The target was a sortase from Vagococcus, or possibly one domain of it, from the enzyme family that anchors and links surface proteins in Gram-positive bacteria. Its site combined a strand available for backbone pairing, an acidic helical patch and loops with exposed hydrophobic residues. No binder described here was made or assayed; all structures and binding effects were computed.

Target sequence: MSIPKINKQIKLYEEAEEPYISKGAGYEIPDRIMGKDNVVLAGHDYPELLEDLDQIEMGDKMFVLENNQVFMFEVNSIFKAEEKNVHDLKQIRENQKEPMLTVYTCFGGQNTPIRTVVQAKLVNQEMYQPDNQAMKELFSIKTN

Starting 92-residue minibinder, the first parent sequence: GGGDDDEDEEERRRIVPVRRRDRLRLGEIRNEEDLIEYYVDKFEIALEVALELGISLELILTRFEERFSDPRYANVRRALREKYEEFLRRNQ

In silico complex, binder last:
Amino acid sequence: MSIPKINKQIKLYEEAEEPYISKGAGYEIPDRIMGKDNVVLAGHDYPELLEDLDQIEMGDKMFVLENNQVFMFEVNSIFKAEEKNVHDLKQIRENQKEPMLTVYTCFGGQNTPIRTVVQAKLVNQEMYQPDNQAMKELFSIKTN
Amino acid sequence: GGGDDDEDEEERRRIVPVRRRDRLRLGEIRNEEDLIEYYVDKFEIALEVALELGISLELILTRFEERFSDPRYANVRRALREKYEEFLRRNQ
Repeated sequence: MSIPKINKQIKLYEEAEEPYISKGAGYEIPDRIMGKDNVVLAGHDYPELLEDLDQIEMGDKMFVLENNQVFMFEVNSIFKAEEKNVHDLKQIRENQKEPMLTVYTCFGGQNTPIRTVVQAKLVNQEMYQPDNQAMKELFSIKTN
Repeated sequence: GGGDDDEDEEERRRIVPVRRRDRLRLGEIRNEEDLIEYYVDKFEIALEVALELGISLELILTRFEERFSDPRYANVRRALREKYEEFLRRNQ
């Protein structure tokens, strides 16, 4: 996942559990398909990960590279919620009319009761092109 | 009213929409004064959110202080406590 506004490139894992979320972000809801479902990703608010997630603004872009596909999402909802409610809020948990990406993290440290939630709608999907320098830079991919 | 309307109103009470834009970013921190500014601003937002959601303000302070428990962050913790006491006076 790449979030240009905060200059972060974050690896995605199949589960939102340790040790994976110490290294990136993880799928919190199983069996959700990127570009089709409301995919929910959780991660830590570490400086190298999602600490600046609350700096994202409406209309900012978030990108996912998965299975040779580049997904572009546009932010359309940003809010704070209590940690215990993140797991049962319909806005976060349910599939919507359109494909969505939901990303959330702690606000103010791992043990705080507050989460920052960012939601975005799918606005483009295209094949990853290994010879495209802009795509490589977007995901911090190096050539050898 | 009806079921869907009640659920929507309950969910609106369980979130706090974010509209703020002008803050230091992590890459802009150059010294201790910037570090304090960055985290005191985040802390004040957390207190505002906690007030709206009915979360204990003392819990928010405790969690932020725990994050900065190392002795090298004593000035950060002092600034958090000062902001906390200011916030309480302002929101009695």

The first variant, K42R, underperformed the parent sequence in silico. In binder helix 2, Lys42 had formed both a salt bridge and a backbone hydrogen bond with target Glu51. Arginine still lay against target Phe107 but paired with Asp54 instead, and binder Leu24 and Leu26 lost their backbone hydrogen bonds to the target. Positive charge alone therefore seemed insufficient here.

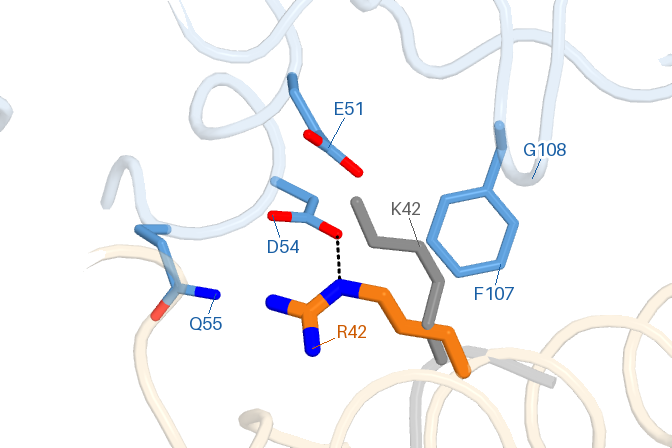
The K42R swap, with the old side chain gray, the new one orange, and target residues including Glu51, Asp54 and Phe107 blue. Each close-up shows one of several predicted models, with close polar atoms joined by dashes; a bond that most other predictions lack is treated as absent in the text.

A50G left predicted affinity essentially unchanged. Alanine and glycine alike only grazed target Ile114 from helix 2, so the methyl group appeared to contribute little. The swap was not retained.

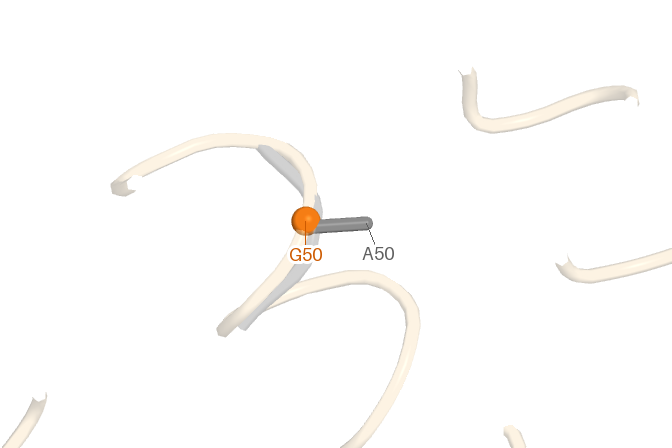
The A50G swap, with no target residue near enough to show.

Combining R14L, R23E and I45V gave a variant on a par with the parent sequence in silico, and it was set aside. Leucine in helix 1 kept target Leu89 but lost Asn85, loop position 23 gave up a glancing contact with target Gln55, and valine in helix 2 still met target Phe107.

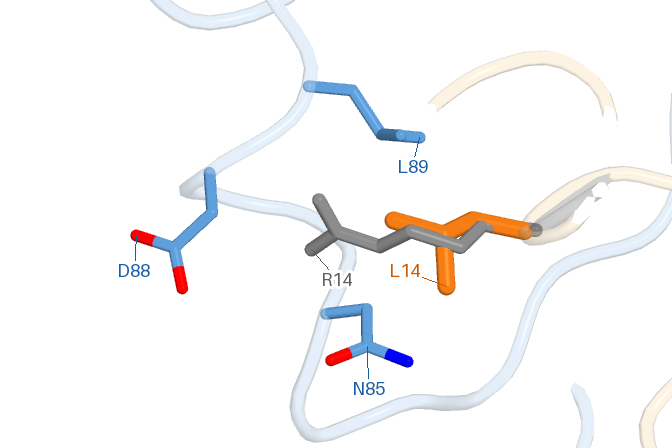
R14L beside target Asn85, Asp88 and Leu89.

With K42L, the modelled interface deteriorated. Leucine preserved the contact with target Phe107 but could make neither polar bond to Glu51, and binder Tyr38 lost its hydrogen bond to target Asp52. Together with K42R, this suggested that both the charge and the geometry of lysine mattered.

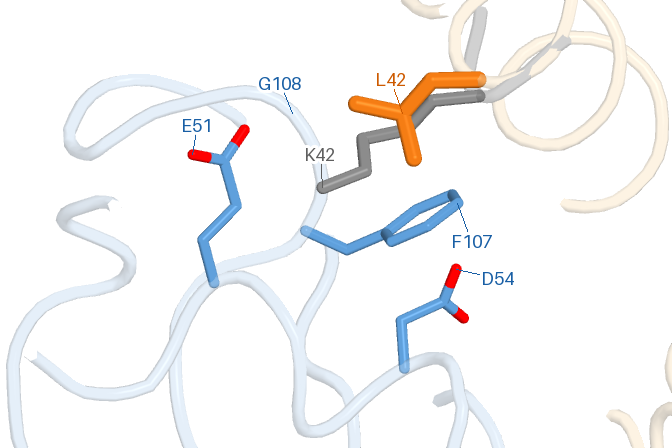
K42L with target Glu51, Asp54, Phe107 and Gly108.

R14Y, I15A and P17L together decreased predicted affinity sharply. Tyrosine lost the contacts of binder Arg14 with target Asn85 and Leu89, alanine only brushed target Phe79 where isoleucine had rested, and leucine made no lasting contact. Binder Val18 also lost its backbone pairing with target Ile78. The loop apparently loosened from the strand, although no single swap could be blamed.

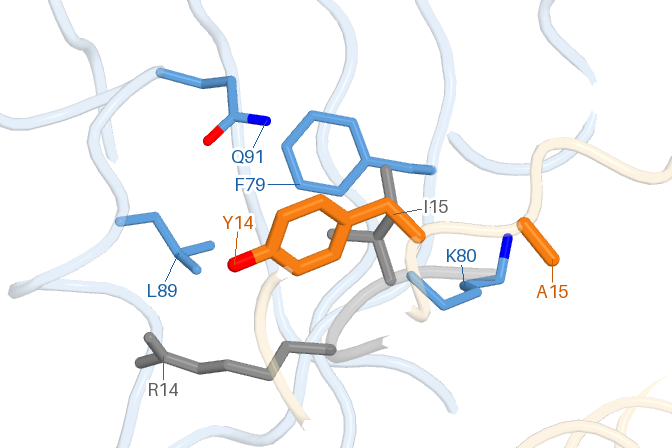
R14Y and I15A near target Phe79, Lys80 and Leu89, with the old binder superimposed on the new pose.

A variant carrying E11Y, R14Y and V16E underperformed in silico. The binder shifted, taking helix 1 from target Asn85, Leu89 and Lys90 to a surface around Phe63, which both tyrosines touched. These new contacts evidently did not make up for the losses, which included the backbone bonds from binder positions 16 and 18 to target Lys80 and Ile78.

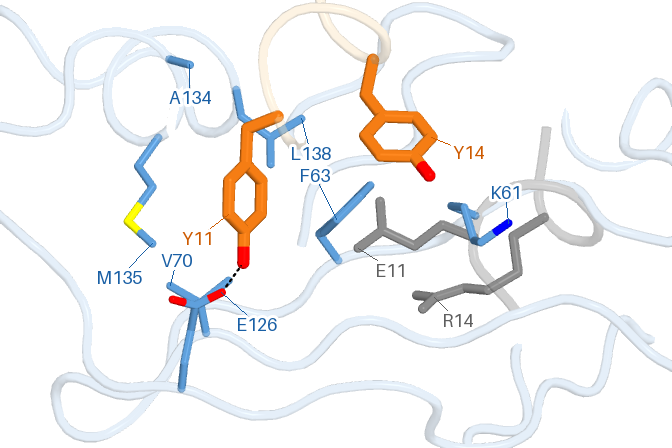
E11Y and R14Y near target Lys61, Phe63 and Glu126, with the old binder superimposed on the new pose.

After L26H, the modelled interface was about as good as before. Histidine in this binder loop still touched target Pro47 and Glu51 and kept the backbone hydrogen bond to Asp52, though it no longer packed against that residue. The parent sequence kept leucine.

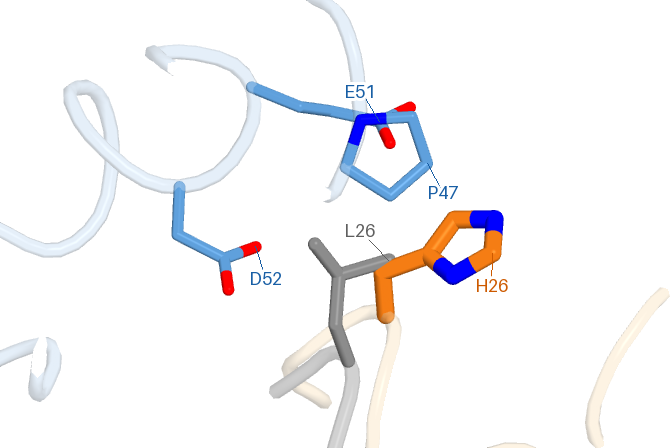
L26H beside target Pro47, Glu51 and Asp52.

R14I made little difference to predicted affinity and was not carried forward. Like leucine earlier, isoleucine held target Leu89 and lost Asn85, implying that the aliphatic stem of binder Arg14 mattered more than its charge.

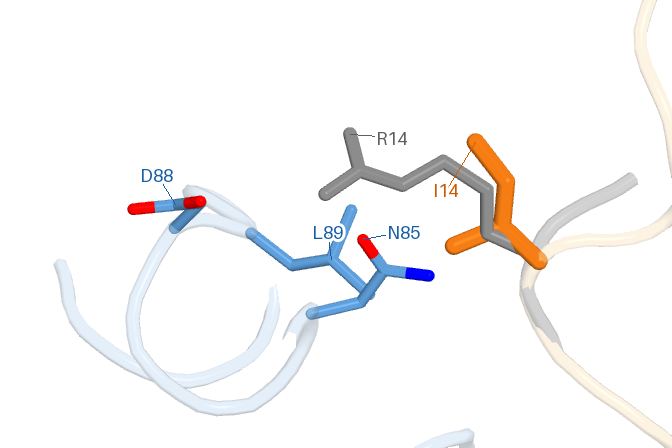
R14I with target Asn85, Asp88 and Leu89.

When L26I, R63K and E82R were introduced together, predicted affinity increased, and this variant became the parent sequence. Isoleucine retained target Pro47 and Asp52, including the backbone bond, but left Glu51. Lysine in helix 3 stayed against target Asn111 and Thr112 without arginine's hydrogen bond, while binder position 82, in helix 4, had no steady target contact before or after. Binder Arg25 gained a hydrogen bond to target Gln55, which may have helped, but no swap could be credited individually.

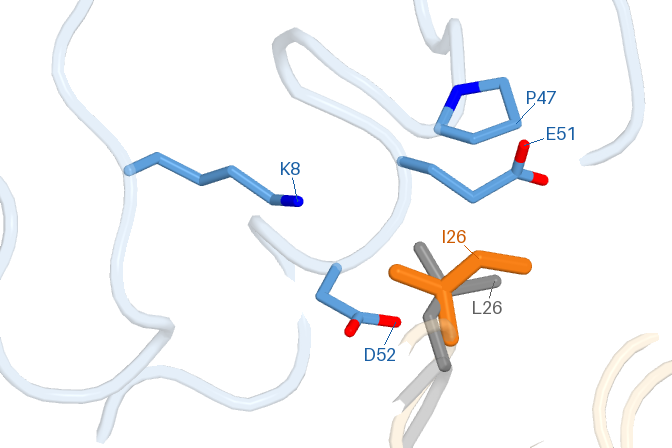
L26I among target Lys8, Pro47, Glu51 and Asp52.

With V18I, R25W and Y38N, the modelled interface deteriorated markedly. Isoleucine engaged target Ile78 but left Phe79 and Lys80, tryptophan forfeited hydrogen bonds to target Lys5 and Gln55, and asparagine in helix 2 seemed too short to reach target Glu51 and Asp52. The salt bridge from binder Arg20 to target Glu57 also disappeared.

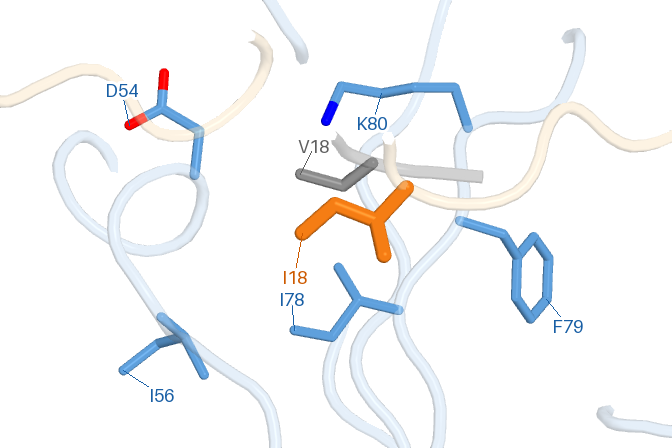
V18I near target Ile78, Phe79 and Lys80.

The Y38F, K42R and R67H variant greatly underperformed in silico. Phenylalanine lacked the hydroxyl that had bonded to target Asp52, and arginine kept the salt bridge to target Glu51 but not the backbone bond. In helix 3, binder Arg67 had bridged target Asp45 and Glu51 while lying over Gly108 and Gly109; histidine did neither. All three swaps thus removed bonds to the acidic patch.

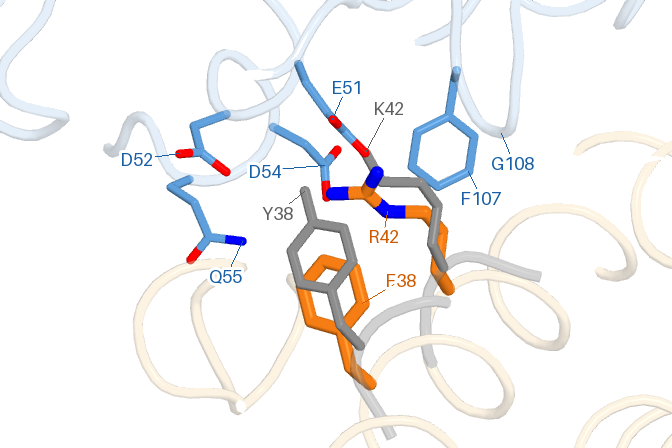
K42R and Y38F with target Glu51, Asp52, Asp54 and Phe107.

I29V, K42A and R67F brought a large decrease in predicted affinity. The binder could not be placed reliably, so its new contacts were unknown. Removing two positive charges that had faced target Glu51 was a plausible cause, whereas binder Ile29 had made no steady contact.

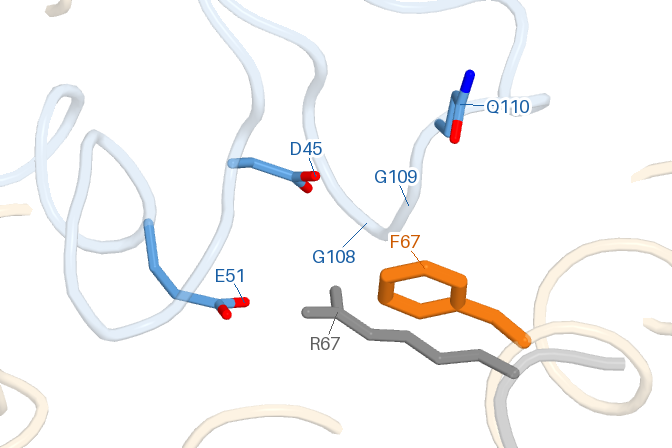
R67F near target Asp45, Glu51 and Gly108, with the variant superimposed on the earlier pose.

R67Y alone made the modelled interface deteriorate severely. Tyrosine found no stable partner, losing the salt bridges to target Asp45 and Glu51 and the contact with the glycines. Binder residues 23 to 25 also lost contacts with target Gln55. A neutral ring apparently could not replace a long, cationic side chain between carboxylates.

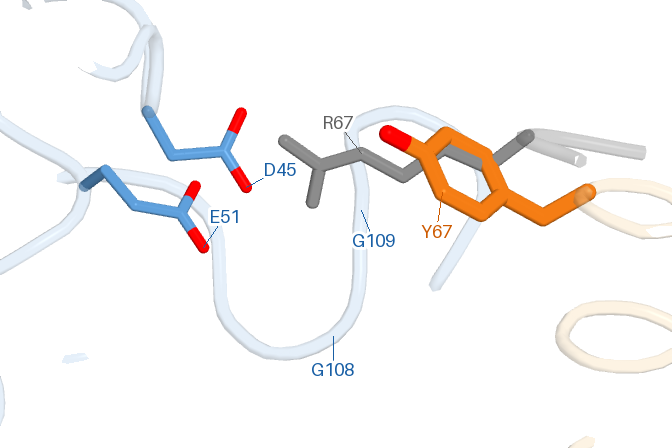
R67Y with target Asp45, Glu51, Gly108 and Gly109.

Under E7R, R25Y and I55R, predicted affinity decreased steeply. Charge reversal in helix 1 broke the salt bridge to target Lys90, and tyrosine lost the hydrogen bonds to target Lys5 and Gln55. At loop position 55, arginine gained a salt bridge with target Glu82 but left Pro113 and approached the like charge of Lys84, which may have offset the gain.

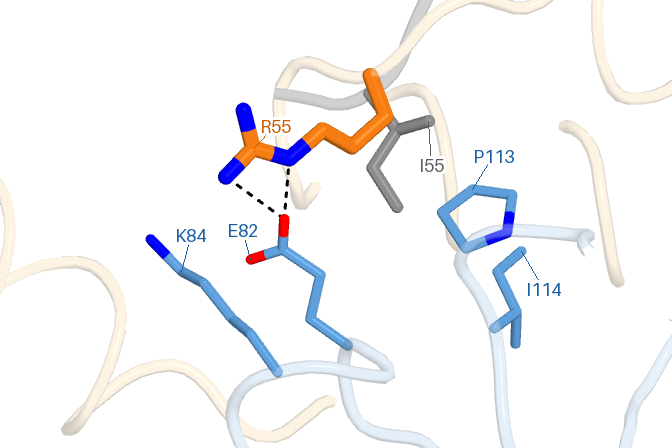
I55R among target Glu82, Lys84, Pro113 and Ile114.

The I45K variant underperformed in silico by a wide margin. Lysine still touched target Phe107, but target Asp54 switched partners from binder Arg23 to Lys42, and binder Ile26 left target Pro47. Since valine had been tolerated in an earlier combination, a charge beside the aromatic ring was the likely difficulty.

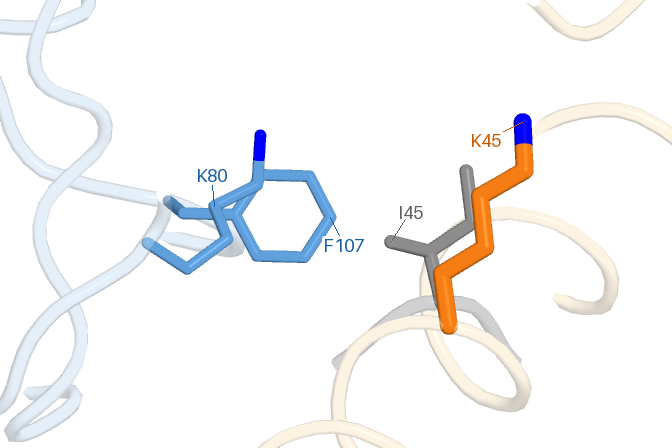
I45K beside target Lys80 and Phe107.

R67F on its own decreased predicted affinity, though less than R67Y had. The salt bridges to target Asp45 and Glu51 again vanished. New contacts from binder Tyr38 to target Glu51 and from binder Lys42 to target Gly108 may have softened the loss.

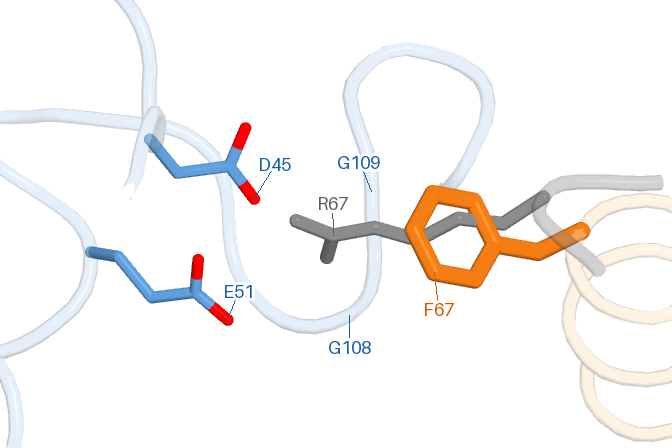
R67F with target Asp45, Glu51, Gly108 and Gly109.

E11I, R25V and V49F caused the modelled interface to deteriorate substantially. Isoleucine kept target Lys90 but lost Leu89, valine reached neither target Lys5 nor Gln55, and phenylalanine in helix 2 kept target Lys80 but lost Ile114, perhaps because of its bulk. Salt bridges from binder Glu7 and Arg23 also broke, and the share of each swap remained unresolved.

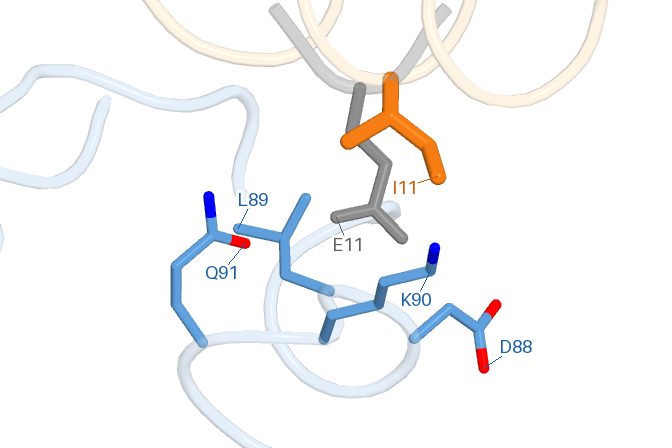
E11I near target Asp88, Leu89, Lys90 and Gln91.

The L80M variant outperformed the parent sequence in silico and replaced it. Neither side chain at this helix 4 position touched the target steadily, and binder Arg25 lost its hydrogen bond to target Gln55, so the contacts did not explain the gain.

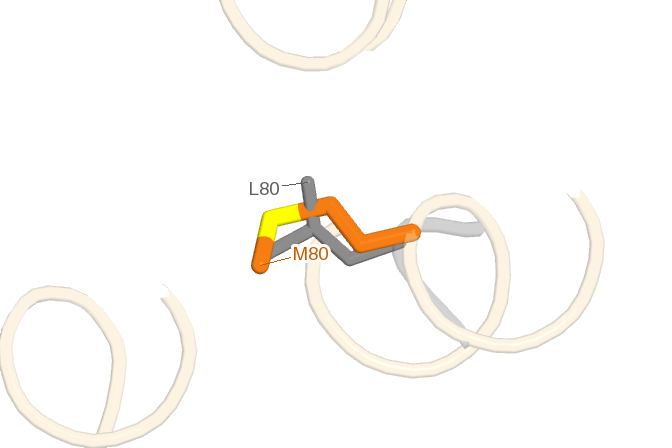
The L80M swap, with no target residue near enough to show.

The best design overall carried L26I, R63K, L80M and E82R. It outperformed the starting binder in silico, and its interface was predicted with confidence.

Final sequence: GGGDDDEDEEERRRIVPVRRRDRLRIGEIRNEEDLIEYYVDKFEIALEVALELGISLELILTKFEERFSDPRYANVRRAMRRKYEEFLRRNQ

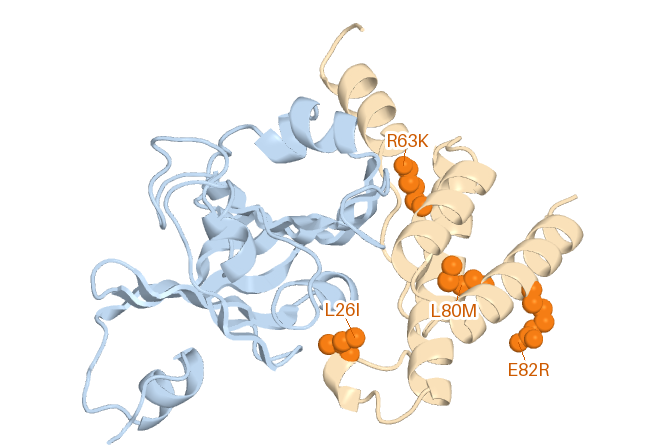
The final complex, with the target pale blue, the binder pale orange and the side chains changed from the start as orange spheres.

Taken together, the predictions favored a binder that met the target's acidic patch with precisely placed polar groups. Single swaps made the clearest case for binder Lys42 against target Glu51 and binder Arg67 across target Asp45 and Glu51. They also favored an aliphatic residue at binder position 45, against target Phe107. Evidence from combined swaps, and therefore less certain, supported keeping the hydrogen-bonding Tyr38 and Arg25 of the binder, its acidic Glu7 opposite target Lys90, and branched hydrophobic residues at positions 49 and 55. The same held for binder Ile15, Val16 and Val18, which lay along the target strand from Ile78 to Lys80, with both valines pairing through the backbone.

Binder positions 14 and 26 were more permissive, the former accepting leucine or isoleucine and the latter histidine or isoleucine. The predictions disfavored aromatic rings at position 67, arginine or leucine at 42, lysine at 45, and combinations of swaps that pulled the binder's loop away from the target strand.